Designing a minibinder against a bacterial GerMN domain-containing protein

Target sequence: MGEMVQKANKPVSSARICLLSILCLFLWTGCEDSNSPKTVARGDQAHSEKSPDRIIVHLYFSDSDNSFLISEERSLSARIRPEALGFQIMNALLEGPKQTLERTIPEGTLLRGFYILQNHTAYVDLSREIREHHPGGAKSELMTIYSIVNSLILNIPEIETVKILVEGKEETTLAGHVDLRFPFRANMLFVR

Starting binder, 63 residues: QEEEEKDYKEMYKFMKKMLKKHGSGKSSKSVKSHALKIFRYYKRHGLDPEDFKEFLEDYLENQ

Predicted starting complex, target first:
């Protein structure tokens, strides 16, 4: 267990953060032929298409039993930088599911900031409602956390871990149970 | 290392076979994109490919 985590951290976290982040961004956006002519043909190419480029992301919300995270599709703009995409993902999560799934983040929670650092950690700064309106309990706290973490990491390859802040500060726990002092990796045991 | 690469290559082939059986179309394209994102995460972090197989089978069954 620890050896695999150390191996995964070592190649990504130490030597290549700045360069790999930039290159991954170009490679990712390269699927849309974004390498060279978009700045030159900005008006003409956008005008010749019927709709803007879109990407499909998969947001993770709770099932009715609060046991698993189930994906729900969203269509977002493909031109958005990774931080802008993360901002959109977080706002969509805060809005909640559009179909039969259940919310994982208390209503009224606001996104205060979203940043991706050079070490591939995304910082998500949320308003106090994430704690104050949380139903509590270890299971519900984990569902809230991994809804956020999995929705970011699995859709944005530049993100390896997610750090959650509340009102700009590190909190010891989310709502009494789950430790927030360390960044999180995706947790695939919840994903169905 | 060599054994792990063989396992992910076999799982990638399994994934492509399952996705081909799932079908084509716009919603099928989104399903393929999601499965591929999950697979890349498993491979990048050295996660157990058998766990990915279980995810994929459940995911496609509910699509």
């Amino acid at each position: 267990m620890g050896e695999m985590v150390q191996k995964a951290n070592k190649p990504v976290s130490s030597a290549r953060i700045c360069l790999l982040s930039i290159l991954c961004l170009f490679l990712w956006t390269g699927c849309e032929d974004s390498n060279s002519p978009k700045t030159v043909a900005r008006g003409d190419q956008a005008h010749s298409e019927k709709s803007p480029d879109r990407i499909i992301v998969h947001l993770y919300f709770s099932d009715s039993d609060n046991s698993f995270l189930i994906s729900e599709e969203r269509s977002l703009s493909a031109r958005i930088r990774p931080e802008a995409l993360g901002f959109q993902i977080m706002n969509a999560l805060l809005e909640g599911p559009k179909q039969t799934l259940e919310r994982t983040i208390p209503e009224g929670t606001l996104l205060r900031g979203f940043y991706i650092l050079q070490n591939h950690t995304a910082y998500v700064d949320l308003s106090r409602e994430i704690r104050e309106h949380h139903p509590g309990g270890a299971k519900s706290e984990l569902m809230t956390i991994y809804s956020i973490v999995n929705s970011l990491i699995l859709n944005i390859p530049e993100i390896e871990t997610v750090k959650i802040l509340v009102e700009g500060k590190e909190e010891t726990t989310l709502a009494g149970h789950v430790d927030l002092r360390f960044p999180f990796r995706a947790n695939m045991l919840f994903v169905r | 290392q060599e054994e792990e690469e063989k396992d992910y290559k076999e799982m990638y082939k399994f994934m492509k076979k399952m996705l081909k059986k799932h079908g084509s179309g716009k919603s099928s394209k989104s399903v393929k994109s999601h499965a591929l994102k999950i697979f890349r995460y498993y491979k990048r972090h050295g996660l157990d490919p058998e766990d990915f197989k279980e995810f994929l089978e459940d995911y496609l069954e509910n699509q």

The site on this GerMN domain-containing protein has a fairly polar side, formed by strand residues H58, Y60, S71 and E73, and a hydrophobic side, formed by I153, L154 and M188 in helices and A186 and V191 in loops. The starting binder lays helix 2 across both, while helix 3 reaches target V191 and R192. All structures and outcomes here come from computational prediction, and none has been measured in an experiment.

Each round makes one substitution in the best design so far and is judged against that design. A substitution is carried forward only if it comes out ahead.

1. The first substitution is I to M at position 38, in helix 2, where the isoleucine rests against target L154 and M188. It is predicted to be deleterious. The variant cannot be placed on the target with confidence, so its contacts are unknown. Methionine is also hydrophobic, but its longer, more flexible chain may fit this space poorly.

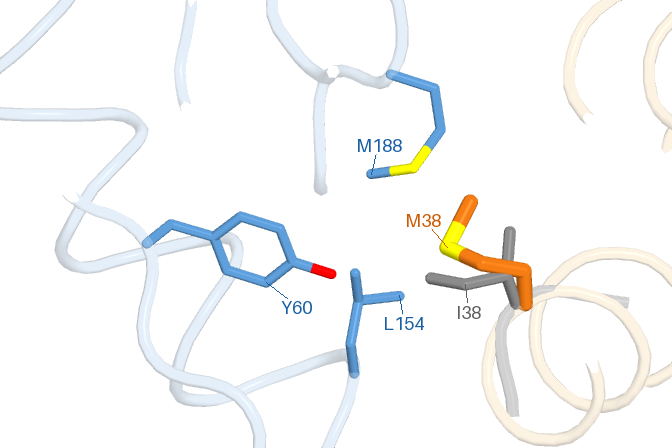
I to M at binder position 38, with the old side chain in gray, the new one in orange, and target Y60, L154 and M188 in blue. These views use one predicted model apiece and draw its polar contacts as dashes; some don't hold up in repeat predictions, and the text doesn't count them.

2. In helix 3, Y to Q at position 59 replaces a ring that only grazes target H58 and S71. The change is predicted to be neutral. The binder shifts, and the glutamine lies against target R192 and hydrogen bonds to its backbone. Binder S33 and R44 also gain contacts, but binder D58 loses its salt bridge to target R192, so gains and losses may cancel.

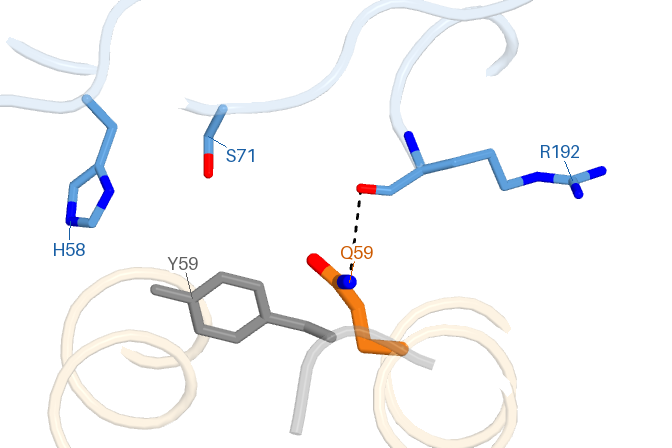
Y to Q at binder position 59, with target H58, S71 and R192.

3. Next comes Y to S at position 41, in helix 2. This tyrosine touches target I153, L154, A186 and M188 and hydrogen bonds to the backbone of A186. The variant is predicted to bind more weakly. No reliable arrangement of the complex emerges, but serine is probably too small to cover the hydrophobic surface that the ring spans.

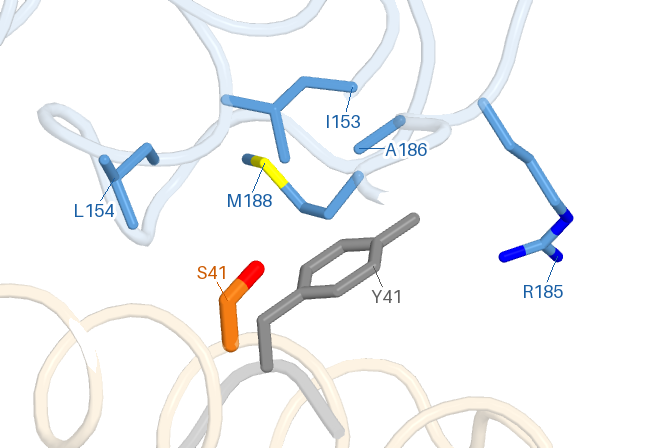
Y to S at binder position 41, with target I153, L154, R185, A186 and M188.

4. Y to T at position 59 again changes the tyrosine that skims target H58 and S71. The prediction puts the two designs about level. Threonine just brushes target R192, while binder R44 gains contact with target P157 and binder D58 loses its salt bridge. With both glutamine and threonine tolerated, the ring at this position seems to contribute little.

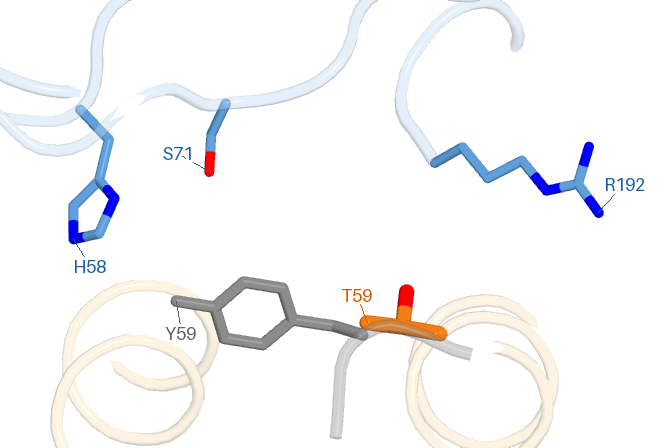
Y to T at binder position 59, with target H58, S71 and R192.

5. Near the end of helix 3, N to Y at position 62 replaces an asparagine that has no lasting contact with the target. The variant comes out behind in the prediction. Its placement is uncertain, and the contacts do not explain the loss.

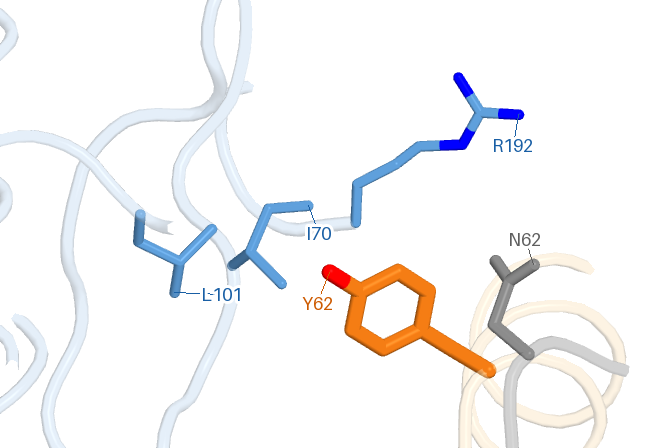
N to Y at binder position 62, with target I70, L101 and R192.

6. Y to K at position 42 changes a helix 2 tyrosine that leans on target M188. This is predicted to weaken binding, and the starting binder remains the best design so far. The modelled complex is too uncertain to read. An aromatic ring is a good partner for methionine, and a flexible, charged lysine is probably a poor stand-in.

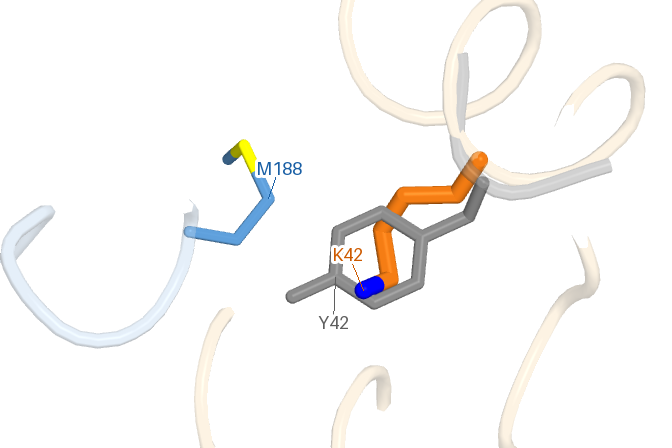
Y to K at binder position 42, with target M188 and the variant laid onto the earlier design's pose.

7. In helix 1, H to L at position 22 replaces a histidine that makes no persistent target contact. The substitution is predicted to be strongly beneficial and is carried forward. Leucine does not engage the target either, but the binder shifts. Its S33 now hydrogen bonds to target H58, its K37 meets target L154, and its R44 meets target P157. Meanwhile binder I38 and Y41 leave target L154, and Y41 also leaves target M188. The effect appears indirect: leucine favors helices and may steady the binder's own fold.

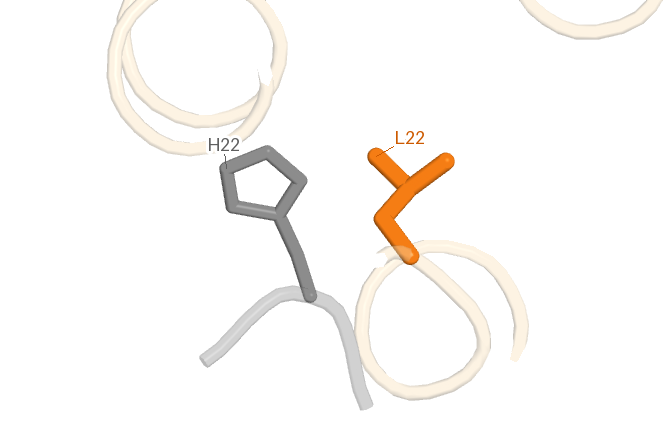
H to L at binder position 22, with no target residue near enough to draw.

8. E to L at position 50, in helix 3, changes a glutamate that also lacks a stable target contact. The variant comes out far behind in the prediction. The leucine stays off the target, and the binder moves: its I38 and Y41 regain target L154, but its S33 and K37 lose target H58 and its H34 loses target S71. The cause is unclear, though the glutamate may help maintain the binder's shape.

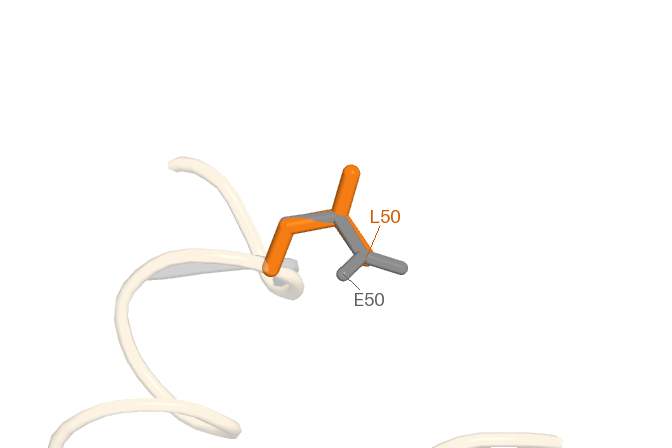
E to L at binder position 50, with the old binder laid onto the new pose and no target residue near enough to draw.

9. N to L at position 62 replaces an asparagine that, in the best design so far, lies against target R192. Predicted binding is essentially unchanged. Leucine keeps that contact, while binder D58 loses its salt bridge to the same arginine. The contact apparently does not need the asparagine's amide group.

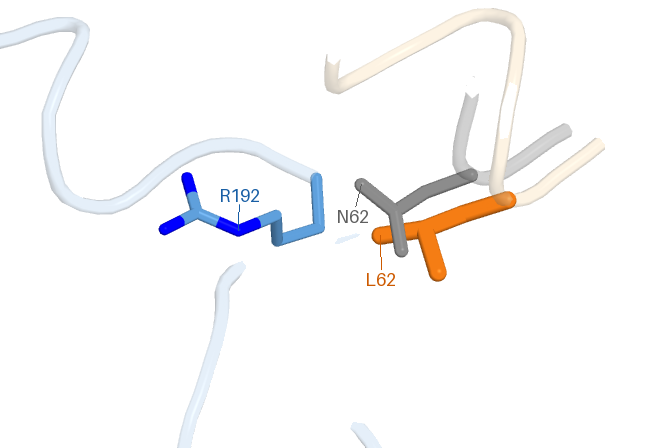
N to L at binder position 62, with target R192.

10. H to S at position 34 changes a helix 2 histidine that nestles against target H58, Y60 and S71 and hydrogen bonds to Y60. It is predicted to be strongly deleterious. The variant finds no dependable position on the target. Serine can form hydrogen bonds, but it probably lacks the reach and surface of the ring.

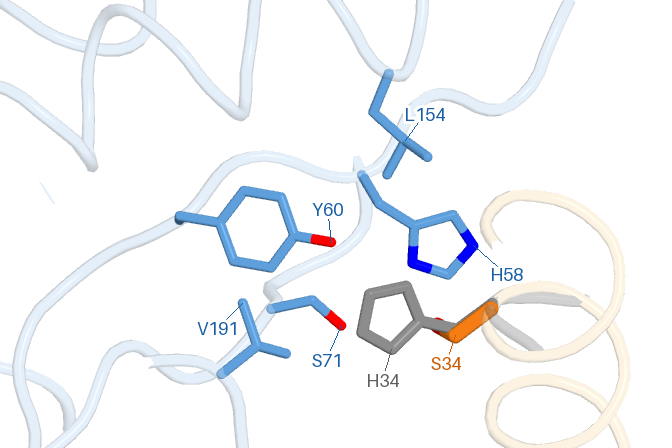
H to S at binder position 34, with target H58, Y60, S71, L154 and V191 and the variant laid onto the earlier design's pose.

11. H to D at position 34 puts a negative charge in place of the same ring beside target H58, Y60 and S71. This variant is predicted to bind much more weakly. The binder docks differently, with the aspartate touching target L117 and Q118 and hydrogen bonding to the backbone of Q118. The move suggests that a short, charged side chain does not suit the histidine's original niche.

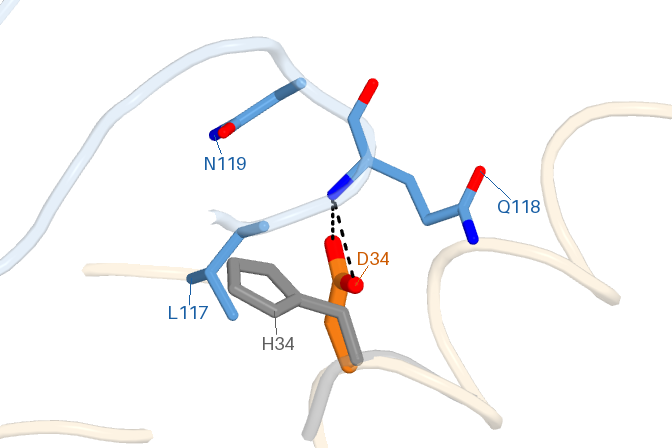
H to D at binder position 34, with target L117, Q118 and N119 and the old binder laid onto the new pose.

12. H to F at position 34 exchanges the histidine, with its hydrogen bond to target Y60, for a nonpolar ring. The change is predicted to weaken binding greatly. No trustworthy complex results. Taken together, the serine, aspartate and phenylalanine variants suggest that this spot needs both a compact ring and a hydrogen bonding group, which histidine supplies at once.

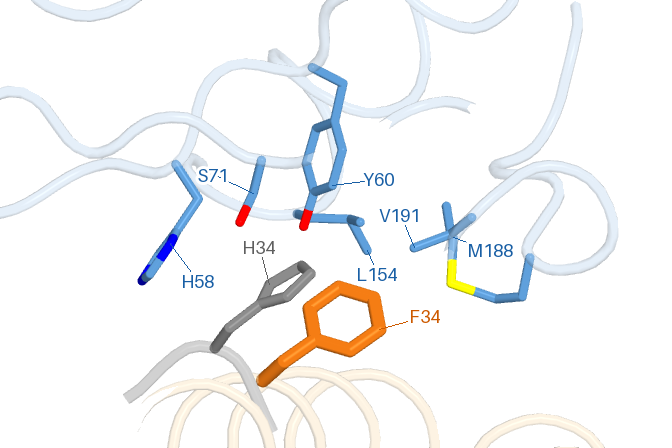
H to F at binder position 34, with target H58, Y60, S71, L154, M188 and V191.

13. I to V at position 38 trims one carbon from an isoleucine that now touches only target M188. The variant comes out ahead in the prediction and becomes the best design so far. Valine contacts both target L154 and M188, and binder Y41 and Y42 regain contact with M188. A smaller branched side chain may let helix 2 settle closer, which also fits the earlier setback with the longer methionine.

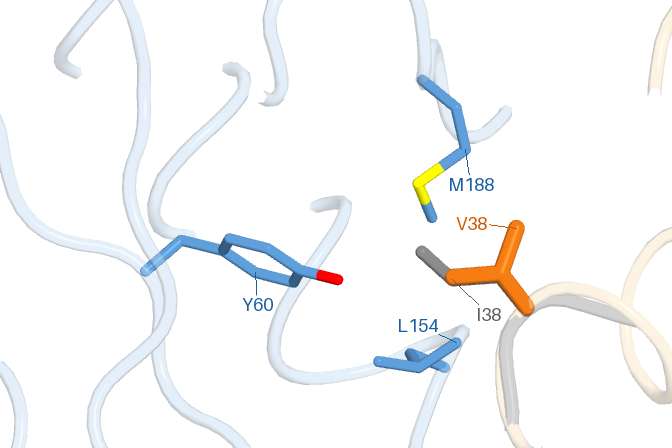
I to V at binder position 38, with target Y60, L154 and M188 and the old binder laid onto the new pose.

14. In helix 3, F to D at position 55 replaces a ring that sits against target M188 and V191. The substitution is predicted to be highly deleterious. Aspartate hardly reaches M188, and as the binder shifts, its H34, K37 and Y41 lose target S71, L154 and M188, respectively. The phenylalanine probably both covers a hydrophobic patch ill suited to a charge and helps hold helix 2 in place.

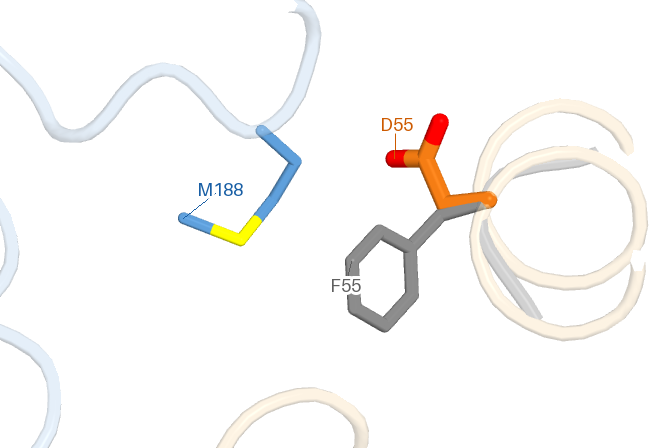
F to D at binder position 55, with target M188 and the old binder laid onto the new pose.

15. K to L at position 37 changes a helix 2 lysine that runs alongside target H58 and L154. This is predicted to strengthen binding, and the substitution is kept. Leucine holds both contacts and adds target N155, although binder S30 loses its hydrogen bond to target E73. The lysine probably contributes mainly through its hydrocarbon chain, and leucine offers such a surface without bringing a charge into the interface.

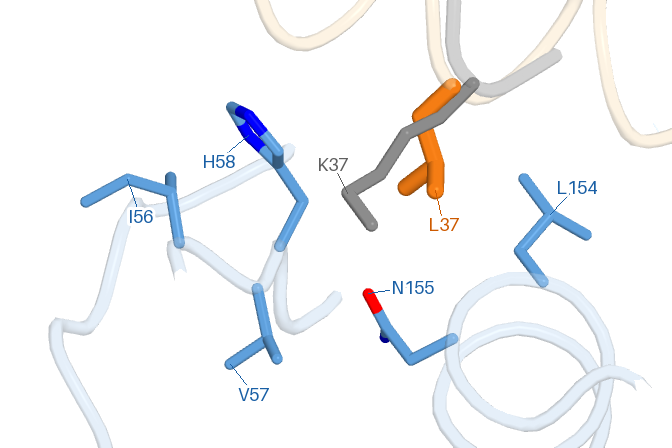
K to L at binder position 37, with target I56, V57, H58, L154 and N155.

16. S to R at position 33, in helix 2, replaces a serine that hydrogen bonds to target H58. The predicted effect is neutral, so serine stays. Arginine touches target I56 and forms a salt bridge with target E73, and binder S30 recovers its bond to E73. However, binder H34 loses a backbone hydrogen bond to target H58, and binder L37 loses target N155. The new interactions seem only to offset the lost ones.

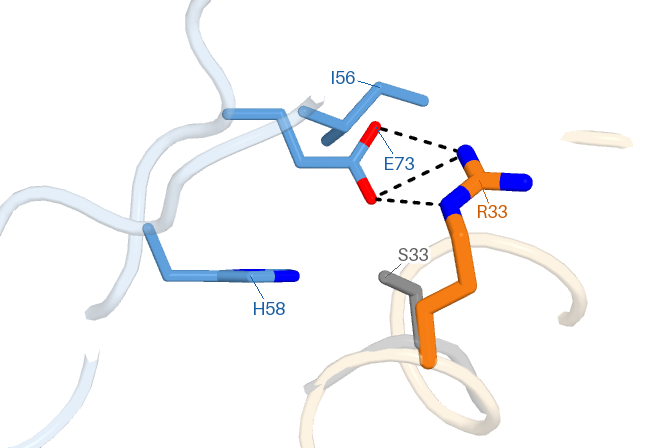
S to R at binder position 33, with target I56, H58 and E73.

17. K to R at position 29 alters a helix 2 lysine with no consistent target contact. The variant comes out about even in the prediction and is not kept. The binder shifts, but arginine finds no regular partner either, as might be expected when the charge is conserved outside the contact surface.

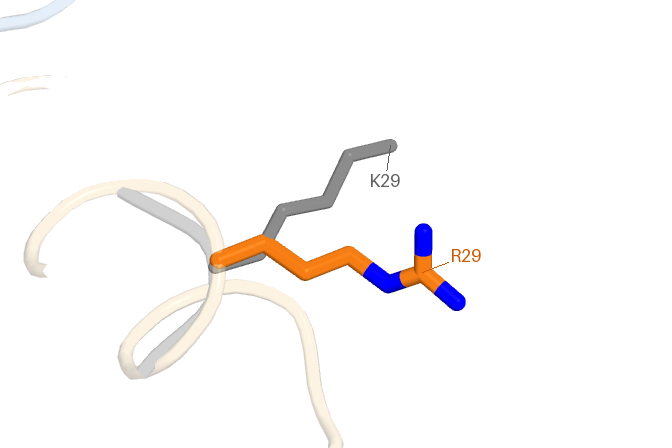
K to R at binder position 29, with no target residue near enough to draw.

18. F to W at position 55 enlarges the ring that contacts target M188 and V191. This is predicted to be neutral, and phenylalanine stays. With the binder shifted, tryptophan rests on target M188 and hydrogen bonds to the backbone of M188 and V191. Set beside the aspartate result, this suggests that a large hydrophobic surface is what matters here, with no net gain from the added bonds.

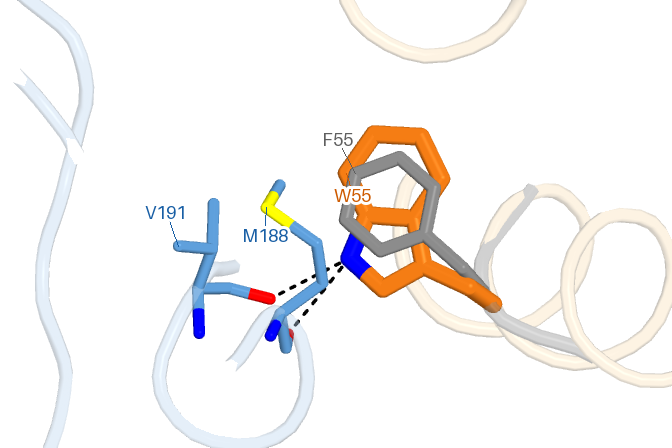
F to W at binder position 55, with target M188 and V191 and the old binder laid onto the new pose.

The best design overall combines H to L at position 22, I to V at position 38 and K to L at position 37. It is predicted to bind far more tightly than the starting binder, and its interface is modelled with confidence.

Final sequence: QEEEEKDYKEMYKFMKKMLKKLGSGKSSKSVKSHALLVFRYYKRHGLDPEDFKEFLEDYLENQ

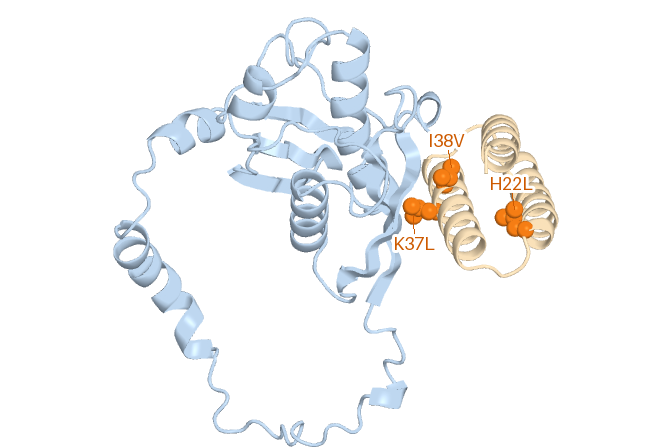
The whole final complex, with the target in pale blue, the binder in pale orange, and the side chains that differ from the start as orange spheres.

The predictions favor a binder whose helix 2 matches both sides of the site. On the polar side, they favor histidine at position 34, against target H58, Y60 and S71, while position 33 accepts either serine or arginine. Toward the hydrophobic side, they favor leucine at 37 beside target L154, a small branched valine at 38, and tyrosines at 41 and 42 around target M188. Binder R44 and H45 extend the interface to target P157 and E160, though neither is tested by substitution.

In helix 3, the predictions favor a large aromatic residue at position 55, phenylalanine or tryptophan, next to target M188 and V191. The edge near target R192 is more forgiving: binder position 59 tolerates glutamine or threonine, and position 62 tolerates leucine. Away from the interface, leucine is favored at 22 but disfavored in place of the glutamate at 50, so positions without target contacts also matter. The other choices the predictions argue against are serine, aspartate or phenylalanine at 34, methionine at 38, tyrosine at 62, and trading the aromatic rings at 41, 42 and 55 for small or charged side chains.